User: The target is a bacterial polymerase beta nucleotidyltransferase domain-containing protein.

Target sequence: MQIRERDLKILQAIFSRFASVRRVLLFGSRATGTARRASDIDLAVVAPEMSPSEWTELAEQVEESSIIYRIDLVRLDTLPEGTLKEYILREGIPIYQAGES

Starting nanobody, numbered sequentially: QVKLQESGGGLVQPGESLTLSCAVSVRISSLFLVGWYRQAPGKQREMVASIENNGIPYYLDSVKGRFTVSRDNTKNTVKLQMNSLKPEDTAIYYCNAYGFEEGFLQAYWGQGTQVTVSS

Predicted structure:
């Protein structure tokens, strides 16, 4: 696995600004440790109450961050049932979870 | 080098409970995430439960409500309480941790402990 601690902390800080984000899972080659230098960072976001405008704002903040890798955001709670959703739920590494207080 | 050693596996009947324990060779507070994966024969390894340094747990949907992951920073152990076991829970269970080495996320794995729930 080859995600930088610096990048992970940047992502966590961004997600924490959105109360509607429940959980984020890292998947794909960065999760399995097979990433090549140019590989995307693949993130699955669980945000069942997030509005479309909030989603757009989240995506913009991720794009405007100092992270040099392309970041692919997938909204897990709206993915159809199927192989991709099952893969993410099985292989995904929880990198952010909203606190339960 | 981070070393993980599992214990507590065994053969049980459906509906029974087991507690898995994992001894960690470094302070657990220095790790990003600790938890448990499992692998059944002929299947891919899957995350079962994990717990962050801040205490927030994550569970596979099929075990939620039946399994509880916990950590003891003083004893440097991670535990998985498995209740209401079913034959589908039969697998090798691996203790797992994520930390950072040279600024990069790094995975660490135990050798595994067998859990068998008779059918």
């Amino acid at each position: 696995m080859q995600i930088r601690e610096r990048d992970l902390k940047i992502l966590q800080a961004i997600f924490s600004r959105f109360a509607s984000v429940r959980r984020v899972l890292l998947f794909g080659s960065r999760a399995t440790g097979t990433a090549r230098r140019a590989s995307d960072i693949d993130l699955a976001v669980v945000a069942p109450e997030m509005s479309p405008s909030e989603w757009t704002e989240l995506a913009e903040q991720v794009e405007e961050s100092s992270i040099i890798y392309r970041i692919d955001l997938v909204r897990l709670d709206t993915l159809p049932e199927g192989t991709l959703k099952e893969y993410i739920l099985r292989e995904g590494i929880p990198i952010y979870q909203a606190g339960e207080s | 080098q981070v070393k993980l050693q599992e214990s507590g596996g065994g053969l049980v009947q459906p509906g029974e409970s087991l507690t898995l324990s994992c001894a960690v060779s470094v302070r657990i507070s220095s790790l990003f995430l600790v938890g448990w994966y499992r692998q059944a024969p002929g299947k891919q390894r899957e995350m079962v439960a994990s717990i962050e340094n801040n205490g927030i747990p994550y569970y596979l949907d099929s075990v939620k409500g039946r399994f509880t992951v916990s950590r003891d920073n003083t004893k440097n152990t991670v535990k998985l309480q498995m209740n209401s076991l079913k034959p589908e829970d039969t697998a090798i269970y691996y203790c797992n941790a994520y930390g950072f080495e040279e600024g990069f996320l790094q995975a660490y794995w135990g050798q595994g402990t067998q859990v068998t729930v008779s059918s």

Advisor: All structures and binding effects here are computed predictions rather than experimental measurements.

User: What happens with Y58→H, F100→L and F104→V in the binder?

Advisor: On the target, Y58 touches R23 and P94, F100 touches E5 and L8, and F104 touches R4. The variant ranks far worse, with no reliable binding position. Shrinking three aromatic side chains may remove too much contact, but their effects cannot be separated.

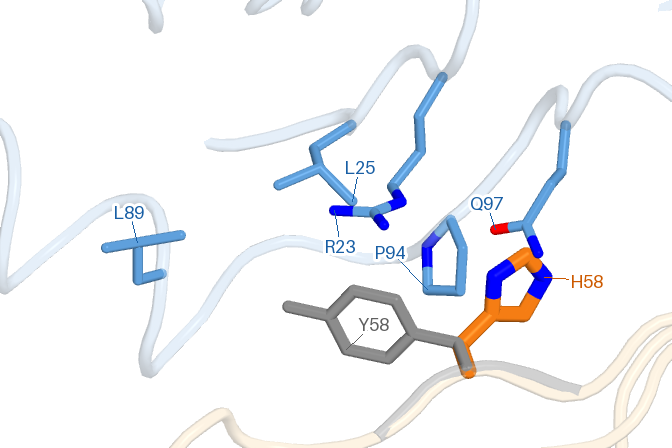
Y58→H overlaid on the earlier pose near target R23 and P94, with the old side chain gray, the new orange and target residues blue. Throughout, dashed lines are the polar contacts of just the one model drawn; the text goes by what most predictions agree on, which may be fewer bonds.

User: And L33→G, E52→H and F100→L?

Advisor: L33 rests on target P94, E52 grazes target Y96 and Q97, and F100 meets target E5 and L8. This is a large predicted loss, leaving the placement uncertain. Glycine removes a side chain and may loosen CDR1, though any of the three could be responsible.

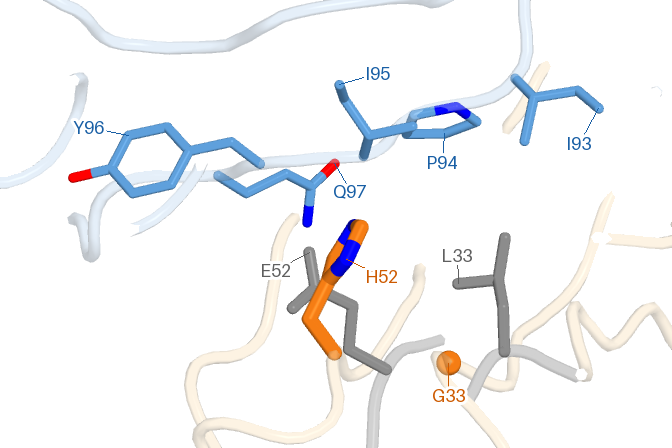
E52→H and L33→G beside target P94, Y96 and Q97.

User: What about F32→T alone?

Advisor: F32, in CDR1, lies against target L8 and I95. The change is computed to be strongly unfavorable, and no dependable complex emerges. Threonine is probably too short and polar for this greasy patch.

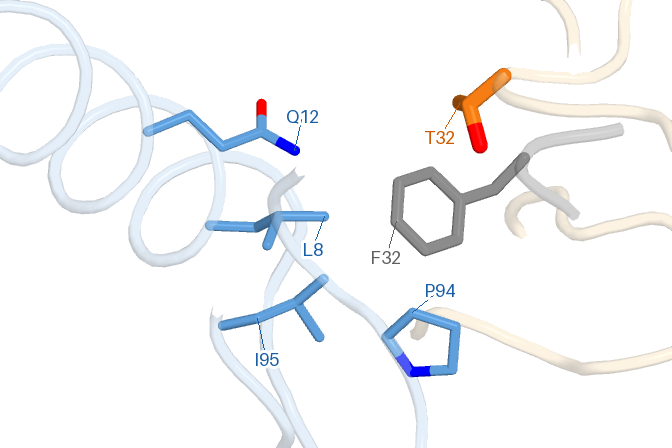
F32→T near target L8 and I95.

User: How do L33→W, Y98→F and L105→A fare?

Advisor: L33 touches target P94 and Y98 touches target I93, while L105 contacts target I3 and makes a backbone hydrogen bond with it. The combination ranks far worse. Its pose is unresolved, so contacts cannot identify the cause.

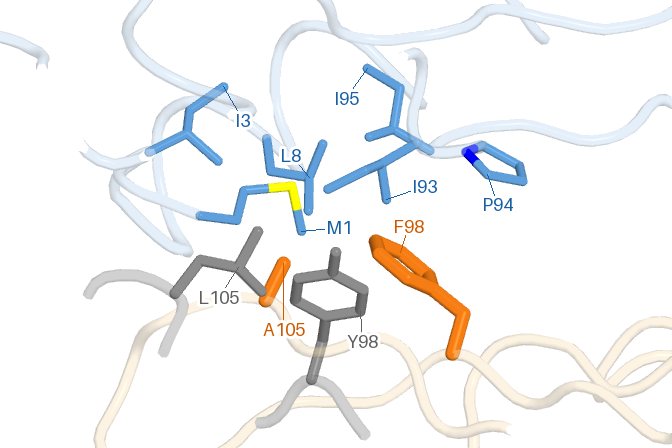
L105→A and Y98→F near target I3 and I93.

User: And L33→W by itself?

Advisor: This replaces the leucine on target P94 and is predicted to bind much more weakly. No clear placement emerges; tryptophan may be too bulky beside that strand.

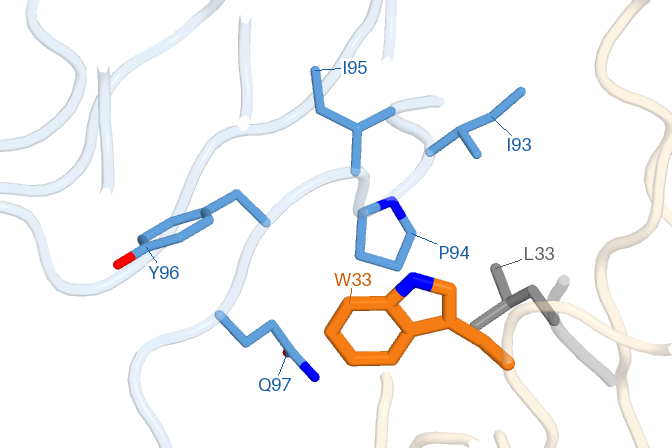
L33→W beside target P94.

User: What does L105→G do?

Advisor: L105, in CDR3, holds target I3 through both side chain and backbone. The result is a large predicted loss, with no trustworthy pose. Glycine can still make backbone hydrogen bonds, but it probably sacrifices hydrophobic contact and makes the loop floppier.

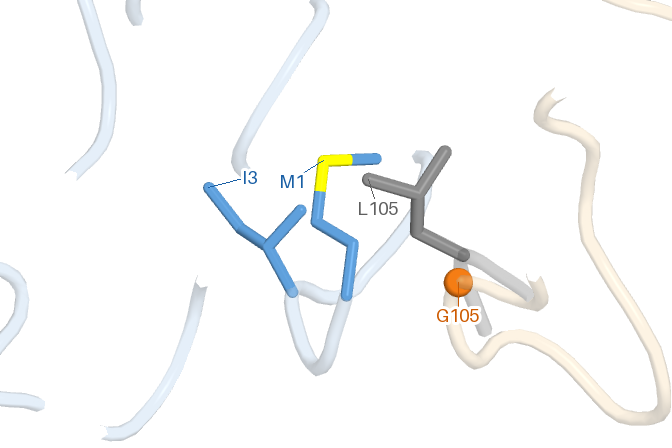
L105→G near target M1 and I3.

User: What about E52→F?

Advisor: E52, in CDR2, only brushes target Y96 and Q97. The variant is predicted to bind more tightly and becomes the working design. F52 lies along target P94, I95, Y96 and Q97. Binder L105 also reaches target L8, while binder P57 loses a backbone hydrogen bond to target Q97. A broad, uncharged ring likely covers this strand better than glutamate.

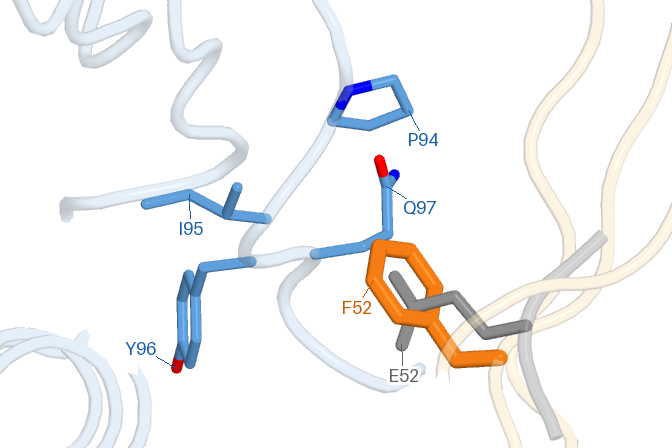
E52→F alongside target P94, I95, Y96 and Q97.

User: With F52 in place, how about P57→N, Y98→L and F100→K?

Advisor: P57 skims target Q97, Y98 touches target M1 and I93, and F100 rests on target E5 and L8. The trio ranks far worse than the working design and cannot be placed reliably. Lysine may suit the leucine contact poorly, but its effect is not isolated.

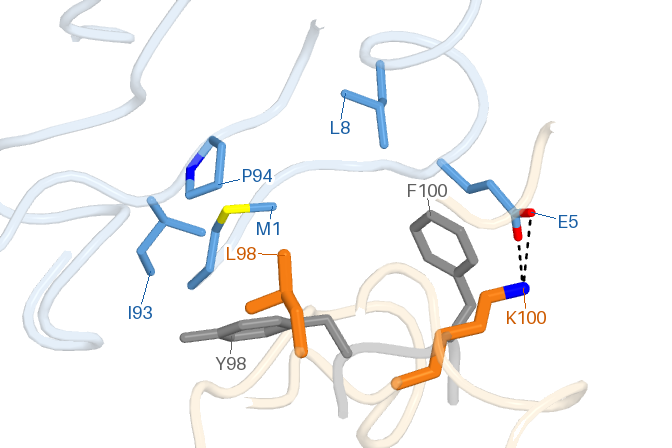
Y98→L and F100→K near target E5, L8 and I93.

User: And L33→N, I56→P and A107→E?

Advisor: L33 sits on target P94, I56 spans target Q97, A98 and G99, and A107 grazes target M1. Together they give a predicted gain and are carried forward. N33 hydrogen-bonds to the backbone of P94, P56 makes a backbone hydrogen bond to Q97 while touching A98 and G99, and E107 lies against M1. Binder S50 also gains hydrogen bonds to Q97. Better pairing with the strand's polar groups may explain this, though no single change can take credit.

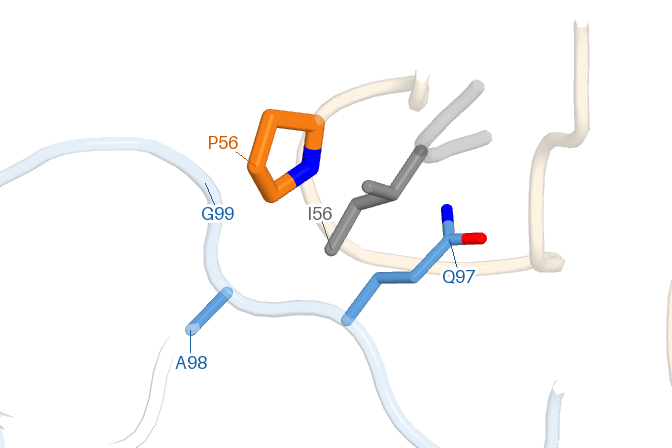
I56→P beside target Q97, A98 and G99.

User: What follows from Y58→F?

Advisor: Y58 now leans on target R23 and Q97. The variant ranks about the same, so tyrosine stays. F58 keeps both contacts, suggesting the hydroxyl adds little, although some CDR3 contacts with target M1 and I3 disappear.

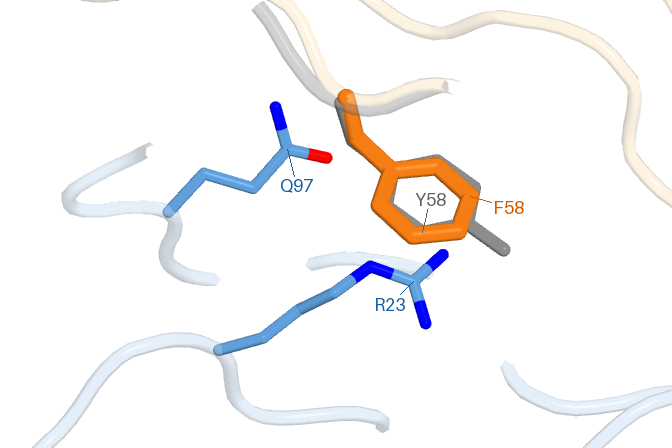
Y58→F near target R23 and Q97.

User: How about S50→E, I51→M and E107→K?

Advisor: S50 hydrogen-bonds to target Q97, I51 just reaches it, and E107 touches target M1. The set is computed to be strongly unfavorable, with no settled pose. Crowding near Q97 or the charge reversal at binder position 107 could contribute.

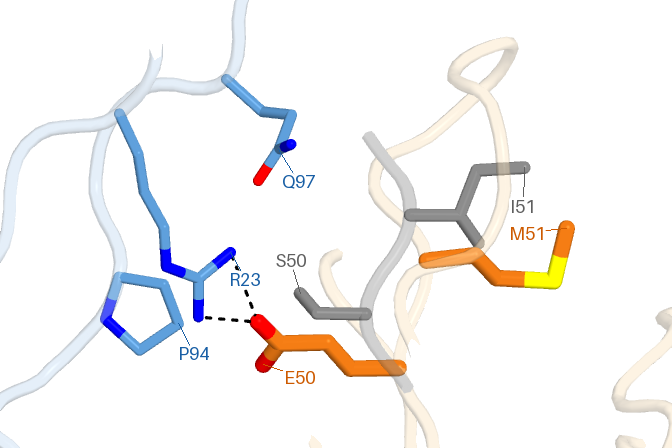
S50→E and I51→M near target R23, P94 and Q97.

User: And Y58→H, Y98→D and G103→N?

Advisor: Y58 touches target R23 and Q97, Y98 touches target M1 and I93, and G103 pairs backbone to backbone with target E5. This variant is predicted to bind much more weakly, and its position is uncertain. A charge beside I93 or lost glycine flexibility might be costly, but the effects are entangled.

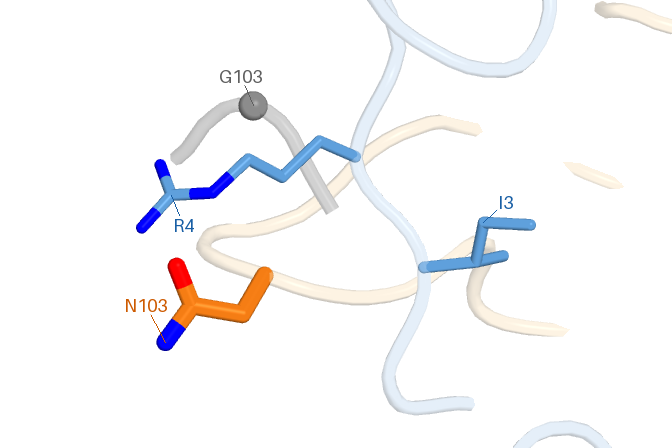
G103→N overlaid on the earlier pose near target I3 and R4.

User: What happens with F32→W?

Advisor: F32 currently contacts target L8, Q12 and I95. The change brings a large predicted loss. W32 keeps L8 and Q12 but meets target K9 instead of I95, suggesting that the larger ring fits poorly and shifts along the helix.

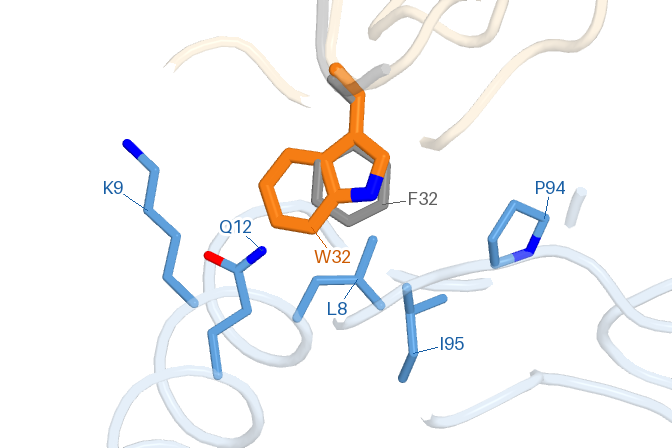
F32→W among target L8, K9, Q12 and I95.

User: What about I51→L?

Advisor: I51 has only marginal contact with target Q97. Predicted binding is essentially unchanged, and isoleucine stays. L51 makes no consistent target contact, and CDR3 loses some contacts with target M1, I3 and L8. Position 51 probably contributes little directly.

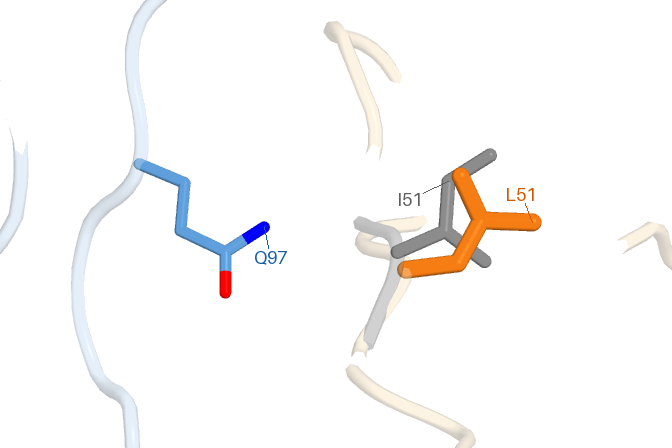
I51→L near target Q97.

User: How do F32→L, P57→I and Y98→V fare?

Advisor: F32 meets target L8, Q12 and I95, P57 grazes target Q97, and Y98 touches target M1 and I93. The combination ranks better and becomes the working design. L32 keeps only L8, V98 keeps only I93, and I57 remains peripheral. Binder E107 gains contact with I93 and binder P56 settles against Q97, but the hydrogen bonds from binder S50 and P56 to Q97 disappear. Compact hydrophobic side chains may fit more comfortably, though the contacts do not clearly explain the gain or single out a change.

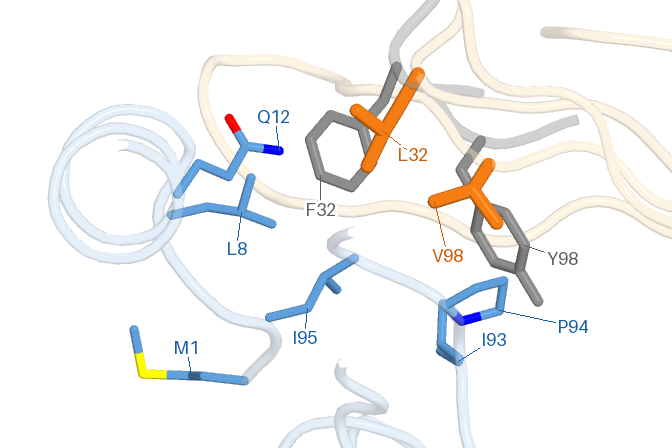
F32→L and Y98→V near target L8, I93 and I95.

User: And L105→A on this design?

Advisor: L105 touches target I3 and I93 and retains its backbone bond to I3. Alanine is predicted to bind more weakly, so leucine stays. A105 keeps that bond but trades the other contacts for target M1. Binder L32 loses target L8 and binder V98 loses I93, despite new CDR3 contacts with M1 and I3. As with glycine, the missing side chain probably leaves a hydrophobic cluster underfilled.

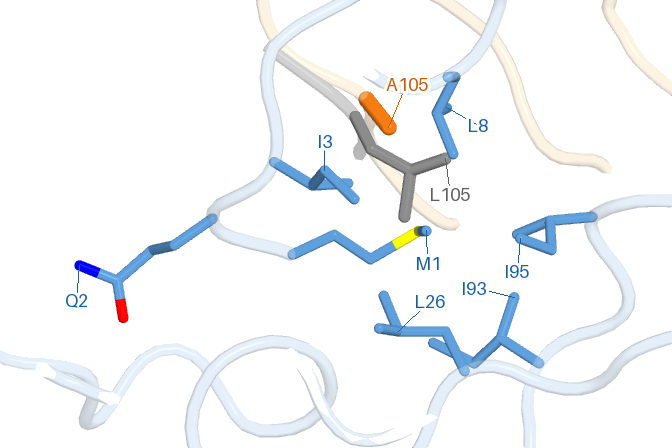
L105→A near target M1, I3 and I93.

User: What does I57→L do?

Advisor: I57 sits at the fringe, skimming target Q97. The change is computed to be neutral and is not kept. L57 is equally peripheral, which likely explains why the side chain's branching matters little.

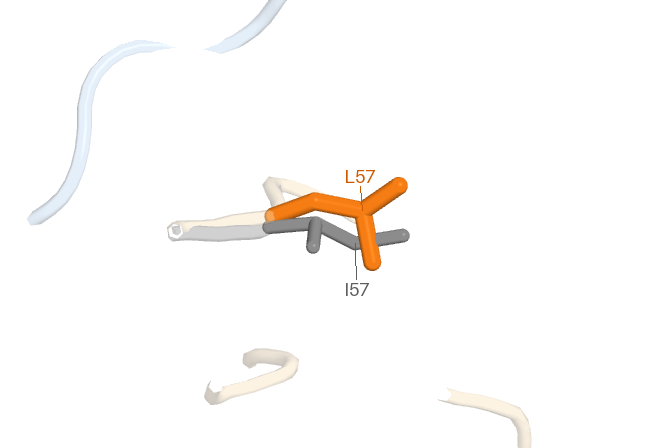
I57→L, with no target residue close enough to be drawn.

User: And F52→M?

Advisor: F52 covers target P94 through Q97. Methionine ranks worse, so phenylalanine stays. M52 keeps P94, I95 and Q97 but loses Y96, while binder P56 regains its backbone bond to Q97. A flexible chain probably covers the strand less fully than a flat ring.

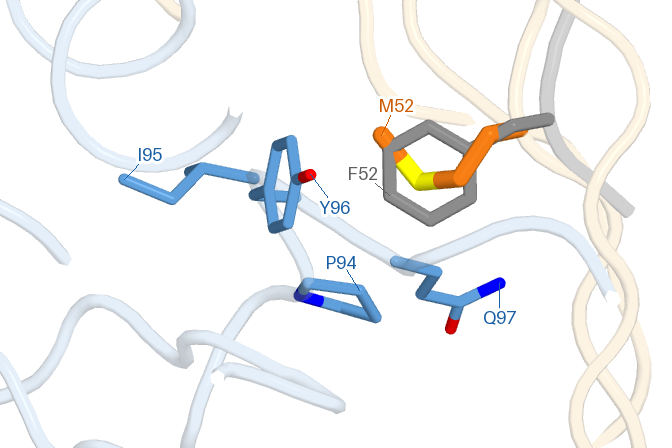
F52→M alongside target P94, I95, Y96 and Q97.

User: Which design ranks best overall?

Advisor: The one carrying F32→L, L33→N, E52→F, I56→P, P57→I, Y98→V and A107→E. It ranks far better than the start, and its predicted interface is confident.

Final sequence: QVKLQESGGGLVQPGESLTLSCAVSVRISSLLNVGWYRQAPGKQREMVASIFNNGPIYYLDSVKGRFTVSRDNTKNTVKLQMNSLKPEDTAIYYCNAVGFEEGFLQEYWGQGTQVTVSS

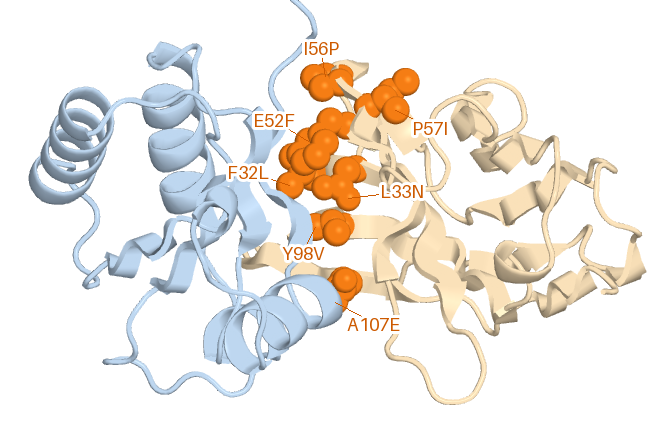
The final complex, with the target pale blue, the binder pale orange and side chains that differ from the start as orange spheres.

User: What does this target want from a binder?

Advisor: The predictions favor covering the target's I93–Q97 strand while gripping its N-terminal segment. The clearest support is for an aromatic ring at binder position 52, along target P94–Q97, and a substantial hydrophobic side chain at 105, against target I3 and I93. Position 32 favors a medium-sized hydrophobic residue, leucine or phenylalanine, facing target L8.

Binder N33, bonded to the backbone of target P94, belongs to a favorable combination, as do P56 against target Q97–G99 and V98 and E107 beside target I93; their individual value is unknown. Binder G103 and L105 pair with the backbone of target E5 and I3. The aromatic binder residues F100 and F104 cover target E5 and L8, and Q2 and R4, respectively, and are replaced only in unfavorable combinations. From the framework, binder Q44 hydrogen-bonds to target E86 and R90, and binder M47 touches target R23 and P94, both untested.

Conservative swaps at binder positions 51, 57 and 58 appear tolerated. The predictions argue against tryptophan at 32 or 33, threonine at 32, glutamate or methionine in place of F52, and trimming L105 to alanine or glycine.